Editing a nanobody against a Pseudomonas antibiotic biosynthesis monooxygenase

The site on this Pseudomonas antibiotic biosynthesis monooxygenase posed a mixed chemical problem. A largely nonpolar helical surface lay beside a strand with backbone groups available for hydrogen bonding, and charged side chains interrupted both. A binder had to cover the nonpolar parts without stranding polar groups away from water. All structures and binding effects described here were computed, and none was measured.

Target sequence: MSINAVSTLEIEWTKGIDAELAVGIRNSVAELQCLQGCHSYTLTESAGQSHRWLLSGYWLSEEAMDRHFASVAIEMLLISIGNSAAAVRFGSFSRRLGEQHGTR

Starting nanobody sequence: QVQLVETGGGLVQAGGSLRLSCAASGNVEGIFAMGWYRQAPGKQRELVAAIFSSKGAAYADSVQGRFTISRDNAKNAVYLQMNSLTPEDTAVYFCNALVIEGGRNFEIEFYWGQGTQVTVSS

Structure prediction before any mutation:
């Protein structure tokens, strides 16, 4: 099975993140990893910019990626960071035409 | 730009009820979610209730079963019905809105109201 779509969720924090919020975000990542069509879902920090985090999802289809943007898991995540986030940016990326490998 | 105005706060005796209202104005077309937070003296602001575009609602454990959030999309307003109030519910209540801009590559902006005081006397 191959990855056909990538989602990004970039969070800019207004201040440093306390331990409780960090645990909550990791729990949200674990929930997102369980969504149908999710190959993996990861959390990374910006090198040299501690106020910026990146959540990356790797999806088996564009359709699975698109559905996750409306998921309860994403909605709960956004509400949970509302006290601390300055901005949240979503990105979506698809495999280029003609480069897909796999079945058939 | 989104502006949020809370109304409905006040003084009420324990066991009583209040209904908070929050009206959004400005560039309201991108409002994705609205909710209520509260901040009691000496405590951090905490989520009370939120209502999502999926029509789902989330509640803090301490208010589950007593508070109900509802939404009027035509008026871009959210309401919090607060029943069975106790002194522990005393706080400034803030309305919040999450506003989405863009298509598949979009941003979410967070907007806050000025707050409305709720005081529950014993």
């Amino acid at each position: 099975m191959s990855i056909n779509a990538v989602s990004t969720l970039e969070i800019e924090w207004t201040k440093g993140i306390d331990a409780e919020l960090a645990v909550g975000i990791r729990n949200s990542v674990a929930e997102l990893q369980c969504l149908q069509g999710c190959h993996s879902y990861t959390l990374t920090e910006s090198a040299g910019q501690s106020h910026r985090w990146l959540l990356s999802g790797y999806w088996l289809s564009e359709e699975a990626m698109d559905r996750h943007f409306a998921s309860v898991a994403i909605e709960m995540l956004l509400i949970s960071i509302g006290n601390s986030a300055a901005a949240v940016r979503f990105g979506s990326f698809s495999r280029r035409l003609g480069e897909q490998h796999g079945t058939r | 730009q989104v502006q949020l105005v809370e109304t409905g706060g006040g003084l009420v005796q324990a066991g009583g009820s209040l209904r908070l209202s929050c009206a959004a104005s400005g560039n309201v077309e991108g409002i994705f979610a609205m909710g209520w937070y509260r901040q009691a003296p000496g405590k951090q602001r905490e989520l009370v209730a939120a209502i999502f575009s999926s029509k789902g609602a989330a509640y803090a454990d301490s208010v589950q079963g007593r508070f109900t959030i509802s939404r009027d999309n035509a008026k871009n307003a959210v309401y919090l019905q607060m029943n069975s109030l106790t002194p522990e519910d005393t706080a400034v209540y803030f309305c919040n809105a999450l506003v989405i801009e863009g298509g598949r590559n979009f941003e979410i902006e967070f907007y806050w109201g000025q707050g409305t005081q709720v005081t529950v006397s014993s």

Residues were numbered sequentially along each chain, without an antibody numbering scheme. In the starting model, the nanobody's CDR1 and CDR2 loops met the target helix around E75, L78 and I79, its framework reached target N83, and CDR3 ran along the target strand at V88 to F90. Each step edited the reference, meaning the best design up to that point, and was compared with it.

Step 1 introduced E109R in CDR3, and the modelled interface improved. The glutamate had made no steady contact, whereas the arginine lay against target A87, despite coming near the like charge of target R89. Next door, binder F110 gained a backbone hydrogen bond to target A86 and contact with A86 and A87, while binder A50 and A58 lost their helix contacts. Closer pairing with the strand may have outweighed these costs. This design became the reference.

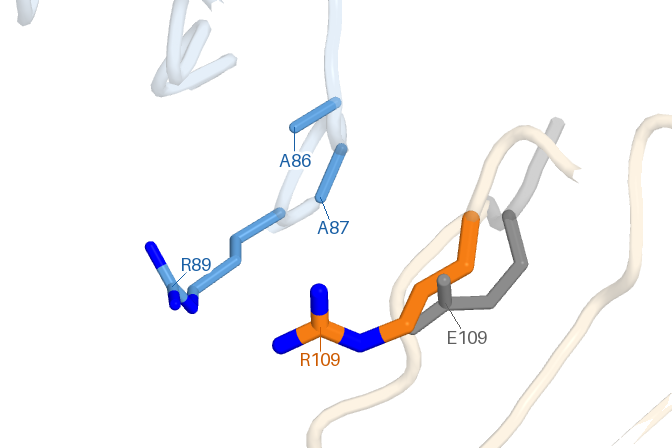
E109R near target A86, A87 and R89, with the old side chain in gray, the new one in orange and target residues in blue. The close-ups each come from a single predicted structure, whose polar contacts are dashed; the text follows the consensus of the predictions, so the two can differ.

Step 2 combined F32M in CDR1 with R109F and was predicted to diminish binding. Methionine preserved the contact of binder F32 with target L78, but phenylalanine at 109 made no steady contact, and binder F110 lost its hydrogen bond to target A86. This suggested that the gain of step 1 had been undone, although neither edit was tested alone.

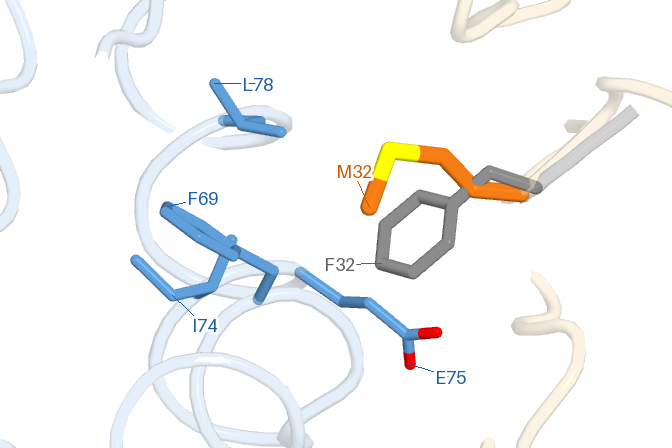
F32M with target F69, I74, E75 and L78, the old binder laid onto the new pose.

In step 3, I108V in CDR3 left the modelled interaction about as strong as before. Like isoleucine, valine made a backbone hydrogen bond with target V88 and rested against target F90, so the extra carbon of isoleucine appeared dispensable. The reference was retained.

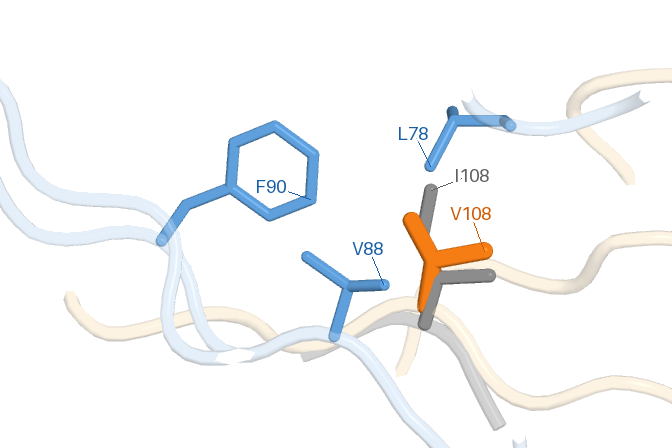
I108V with target L78, V88 and F90.

The CDR2 edit S54Y, in step 4, was predicted to be harmless. Serine had only grazed target E75, whereas tyrosine lay against it and formed a hydrogen bond. That brought no net benefit, perhaps because an exposed hydrogen bond merely replaces one with water, and the edit was not kept.

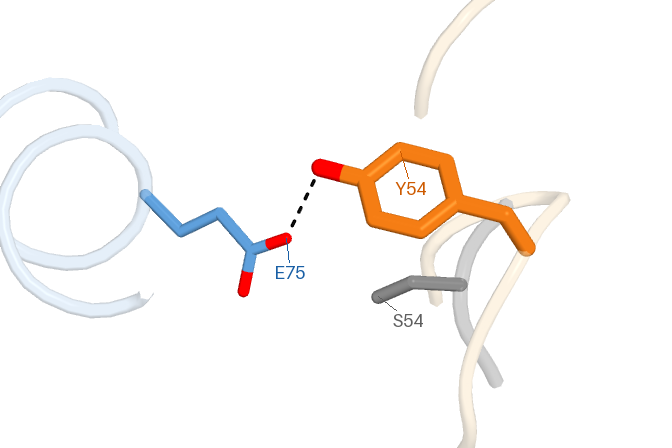
S54Y with target E75.

Step 5 paired F32H with S54D, and the modelled interface was essentially unchanged. Histidine exchanged the phenylalanine's contact with target L78 for a hydrogen bond to target E75, while aspartate at 54 made no steady contact. Binder L98 picked up L78, possibly compensating for the lost ring. Neither edit was carried forward.

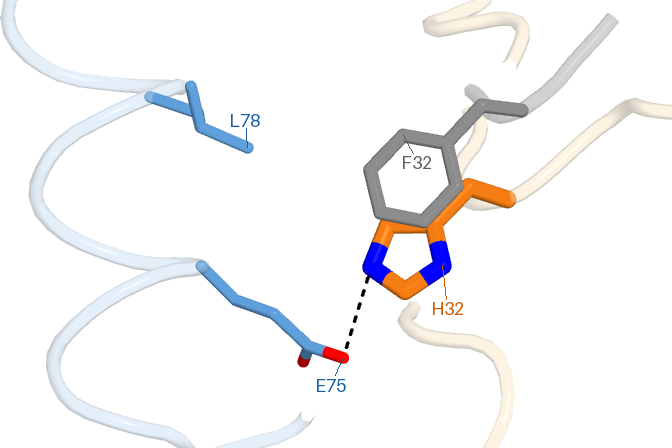
F32H with target E75 and L78.

F32H alone, in step 6, was also predicted to be harmless. Histidine again gave up target L78, which binder L98 took over, but this time it scarcely reached target E75. Position 32 therefore did not seem to need phenylalanine, and S54D appeared to have mattered little in step 5. The reference stood.

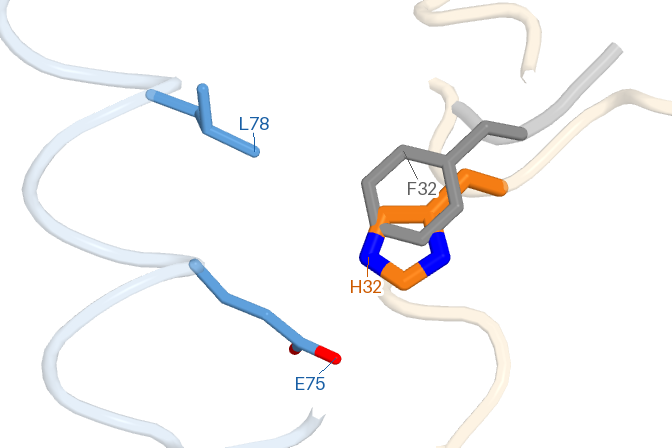
F32H on its own, with target E75 and L78.

Step 7 joined S54D to I108T, and the modelled interface deteriorated sharply. No reliable binding arrangement emerged, so new contacts could not be assigned. Because S54D had been tolerated in step 5, suspicion fell on threonine. It resembles the tolerated valine in shape but would bring a hydroxyl to the nonpolar surface of target F90, where isoleucine had rested.

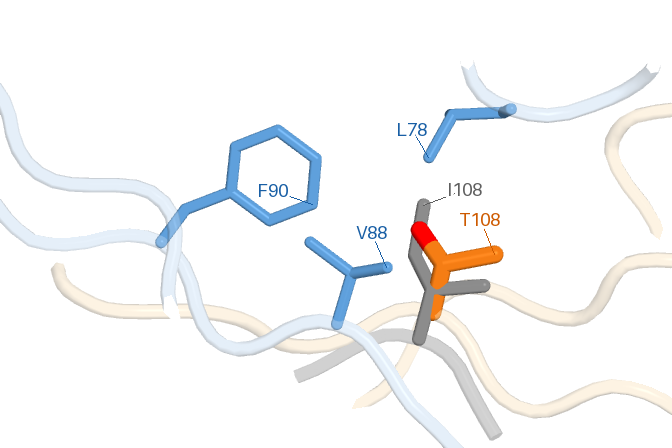
I108T with target L78, V88 and F90.

With A33L in CDR1 and I108A, step 8 made the modelled interaction much stronger. Alanine at 33 had made no steady contact, whereas leucine reached target L78 and I79. Alanine at 108 kept the backbone bond to target V88 but no longer touched target F90. Binder A50 and L98 gained contact with target I79 and L78, respectively. More bulk at one position and less at the other may have seated the helix better, but the contributions could not be separated. Both edits entered the reference.

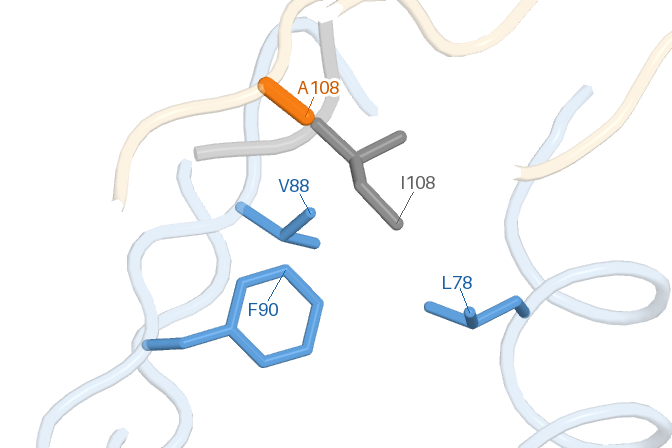
I108A with target L78, V88 and F90.

Step 9, A108S with R109E, was predicted to diminish binding severely. Alanine had been bonded through its backbone to target V88, with the arginine near target R89, but the variant could not be placed with confidence. Either edit could have been responsible: serine brought a hydroxyl to 108, as threonine had, and glutamate reversed the helpful edit of step 1.

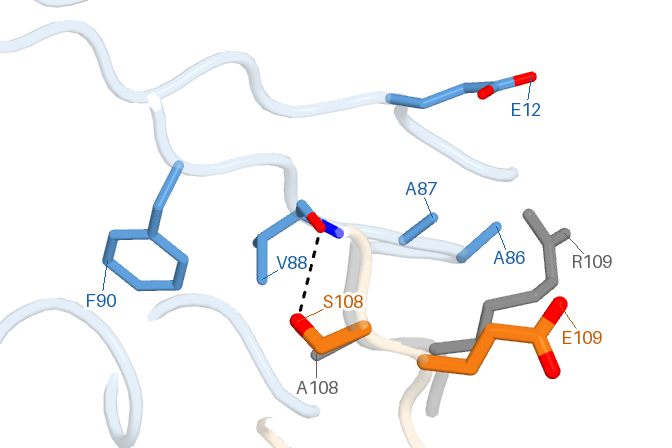
A108S and R109E with target E12, A86, A87, V88 and F90.

In step 10, L33E made little difference to the modelled interface. Glutamate lost the leucine's contact with target I79 and only brushed L78. Such tolerance was surprising beside nonpolar residues, and it cautioned against crediting the gain of step 8 to the leucine's contacts alone. Leucine stayed in the reference.

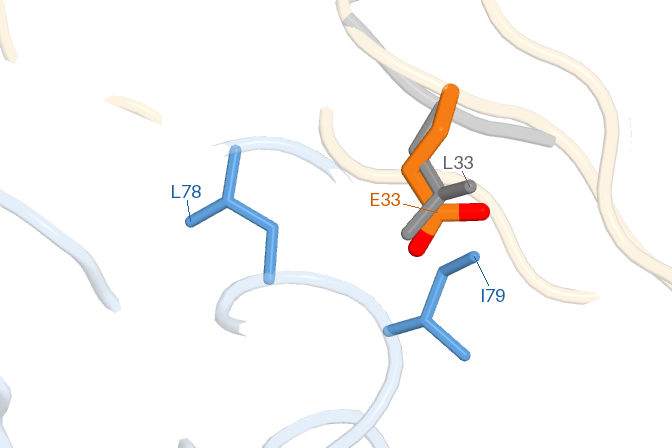
L33E with target L78 and I79.

Step 11 combined L33M with F52R in CDR2, and the modelled interaction became weaker. Methionine held target I79 but lost L78. Arginine formed a salt bridge with target E75 but gave up the phenylalanine's contact with I79. Since position 33 had tolerated a larger loss of contact in step 10, losing nonpolar cover at 52 was the likelier cause, though it was not isolated.

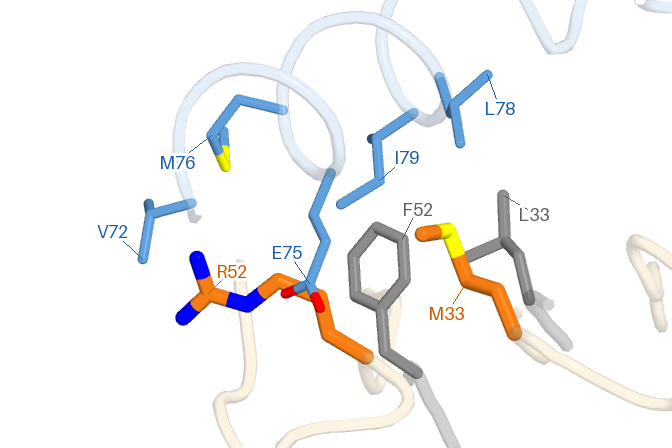
F52R and L33M with target V72, E75, M76, L78 and I79.

The CDR3 edit F110D, in step 12, was predicted to be very harmful. Phenylalanine had covered target I81, G82, A85 and A86, where the helix leads into the strand, and had bonded to the A86 backbone. The aspartate variant gave no dependable model of the complex. A short, charged side chain probably suited this largely nonpolar patch poorly.

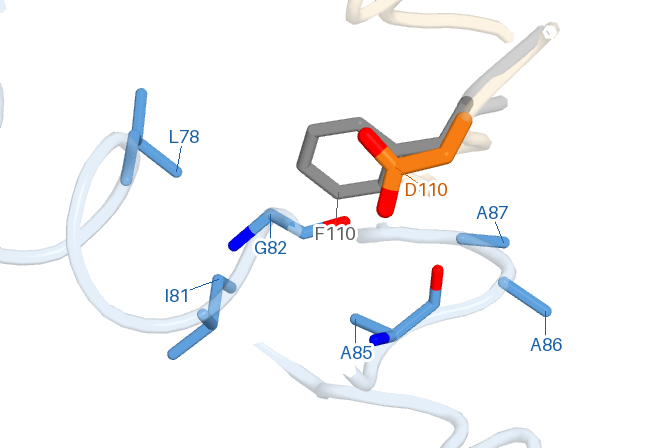
F110D, laid onto the earlier design's pose, with target L78, I81, G82, A85, A86 and A87.

Step 13 tried F110N, and the modelled interface deteriorated greatly. Asparagine kept the backbone bond to target A86 and added hydrogen bonds to the backbone of target G82 and A85. These apparently could not replace the surface that the ring had buried, even with no charge introduced.

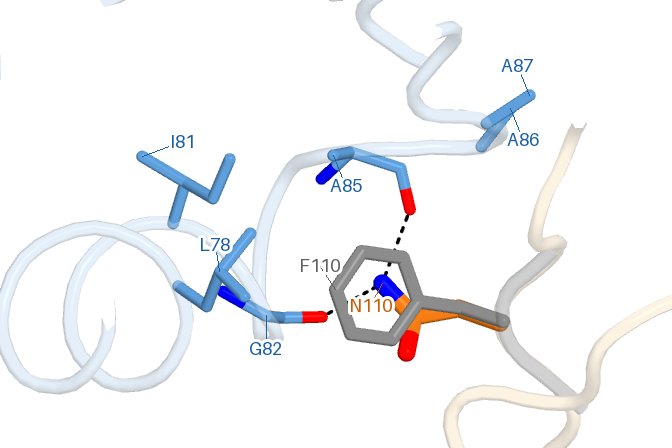
F110N with target L78, I81, G82, A85, A86 and A87.

With F110L in step 14, the modelled interaction became much weaker. Leucine retained target G82, A85 and the backbone bond to A86, but lost the ring's side-chain contact with I81 and A86. New hydrogen bonds from binder R45 and N96 to the target backbone did not compensate. Nonpolar character alone thus seemed insufficient, pointing to the ring's size or flat shape.

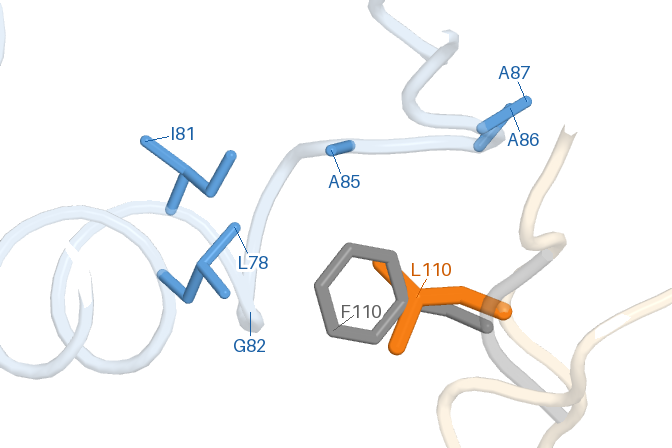
F110L with target L78, I81, G82, A85, A86 and A87.

Step 15 made two CDR3 edits, E107Q and R109D, and was predicted to diminish binding greatly. Glutamine replaced the glutamate's salt bridge to target R89 with a neutral hydrogen bond, and aspartate at 109 made only glancing contact with target A86 and A87. Removing the like charge near R89 did not rescue the design. Both the lost salt bridge and the acid at 109 were plausible causes.

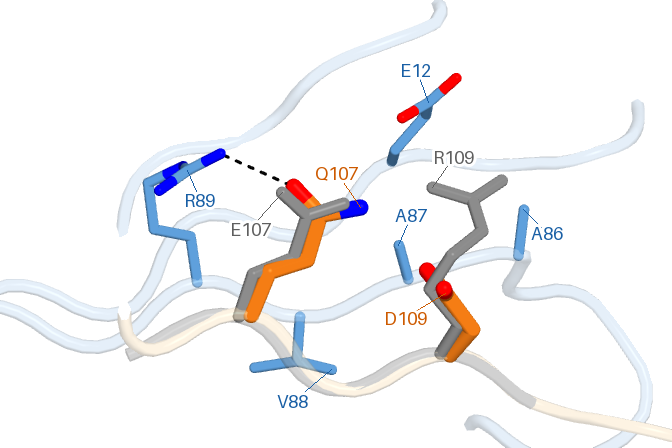
E107Q and R109D with target E12, A86, A87, V88 and R89.

In step 16, F110S caused a large deterioration of the modelled interface. Serine still touched target A86 and bonded to its backbone, but left I81, G82 and A85 uncovered, and binder L98 lost target L78. As with asparagine and leucine, backbone pairing survived, which implicated the missing ring.

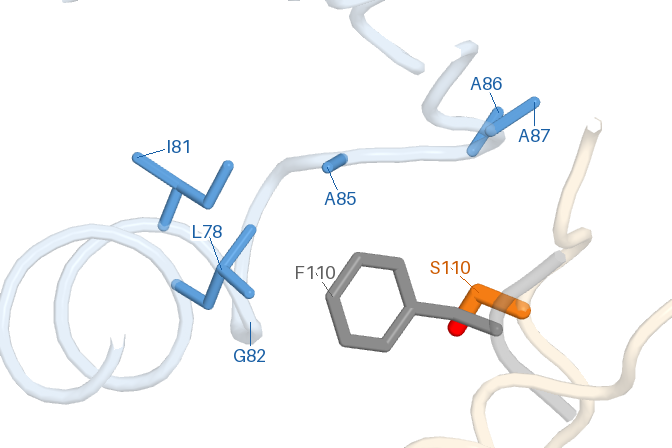
F110S with target L78, I81, G82, A85, A86 and A87.

L33Y, in step 17, was predicted to be harmful. Tyrosine touched target L78 and I79 just as leucine had, so the contacts did not explain the result. Given that glutamate had been tolerated here, excess bulk seemed a likelier reason than polarity.

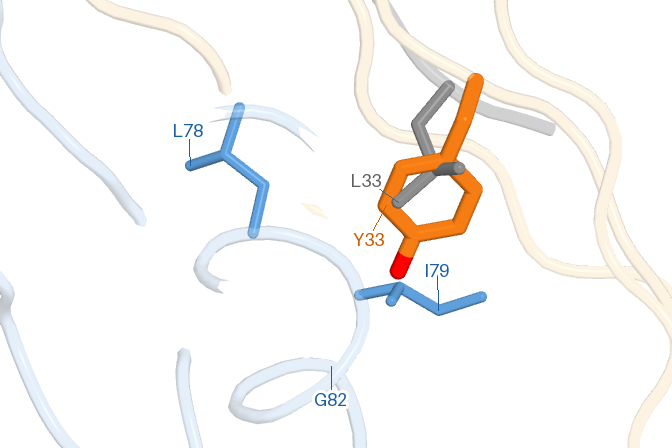
L33Y with target L78, I79 and G82.

Step 18 brought together F52V and G56R in CDR2 with F106N in CDR3, and was predicted to boost binding. Valine preserved the phenylalanine's contacts with target E75 and I79. Arginine formed a salt bridge to E75 from a position where glycine had made no steady contact, and asparagine at 106 kept the backbone bond to target F90. Binder W112 also gained contact with target N83. Unlike step 11, this design paired a charge with E75 while position 52 still covered I79. That may explain the gain, although no edit was isolated. All three were carried forward.

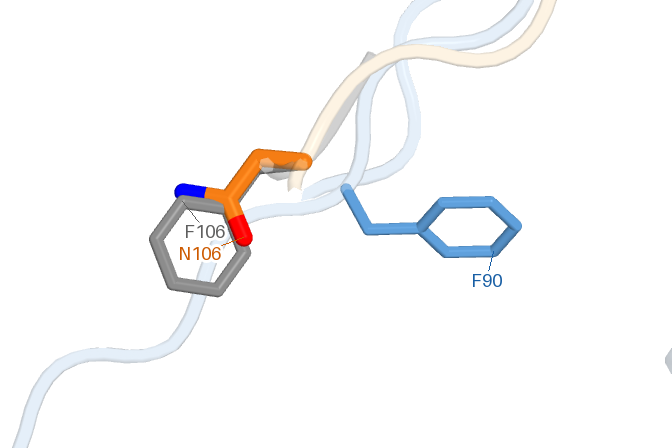
F106N with target F90.

In step 19, K55G in CDR2 had no appreciable effect on the modelled interaction. Neither lysine nor glycine made steady contact with the target, consistent with a position outside the interface, and the edit was not kept.

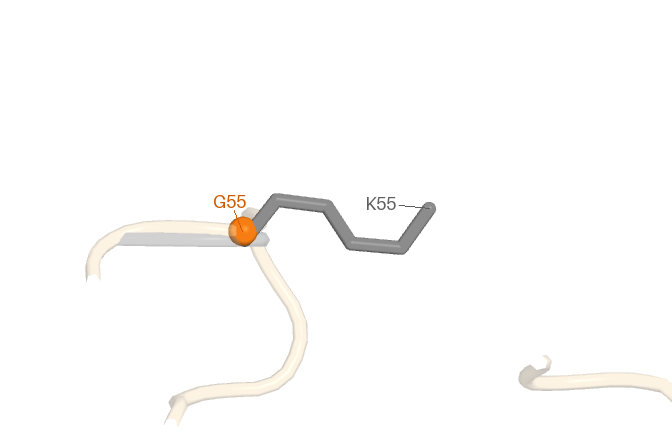
K55G, with no target residue close enough to be drawn.

The best design overall was that of step 18, carrying A33L, F52V, G56R, F106N, I108A and E109R. Its interface was modelled with confidence and was much improved over the start.

Final nanobody sequence: QVQLVETGGGLVQAGGSLRLSCAASGNVEGIFLMGWYRQAPGKQRELVAAIVSSKRAAYADSVQGRFTISRDNAKNAVYLQMNSLTPEDTAVYFCNALVIEGGRNNEARFYWGQGTQVTVSS

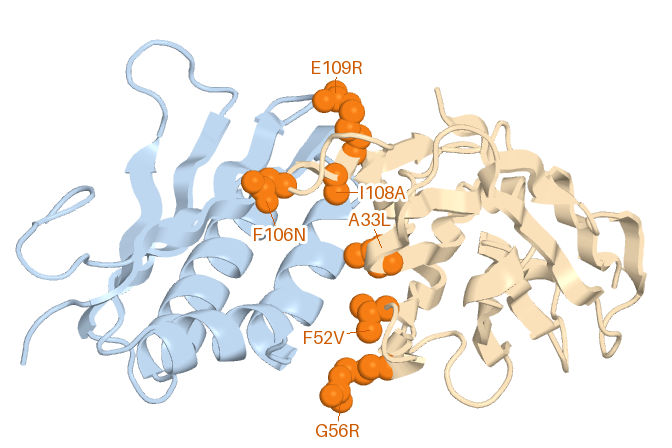
The final complex, with the target in pale blue, the binder in pale orange and side chains that differ from the start as orange spheres.

Taken together, the predictions favored a CDR3 whose backbone paired with target A86, V88 and F90 through binder positions 110, 108 and 106. The clearest side-chain preference was phenylalanine at 110, over target I81 to A86, where smaller polar, charged and aliphatic replacements were all strongly disfavored. Arginine was preferred at 109, and acids there were best avoided despite the nearby target R89, which paired with binder E107. A nonpolar residue suited 108, with alanine in the best design, while hydroxyl side chains appeared only in strongly disfavored double edits.

On the helix, the predictions favored nonpolar cover of target L78 and I79, supplied by binder L33, A50, V52 and L98, and a positive partner for target E75 at 56 rather than 52, although this rested largely on combined edits. Framework Y37, R45 and W112 held target N83. Position 33 accepted leucine or glutamate but disfavored bulky tyrosine. Positions 32, 54 and 55 tolerated change, and added hydrogen bonds to E75 from 32 or 54 brought no predicted gain.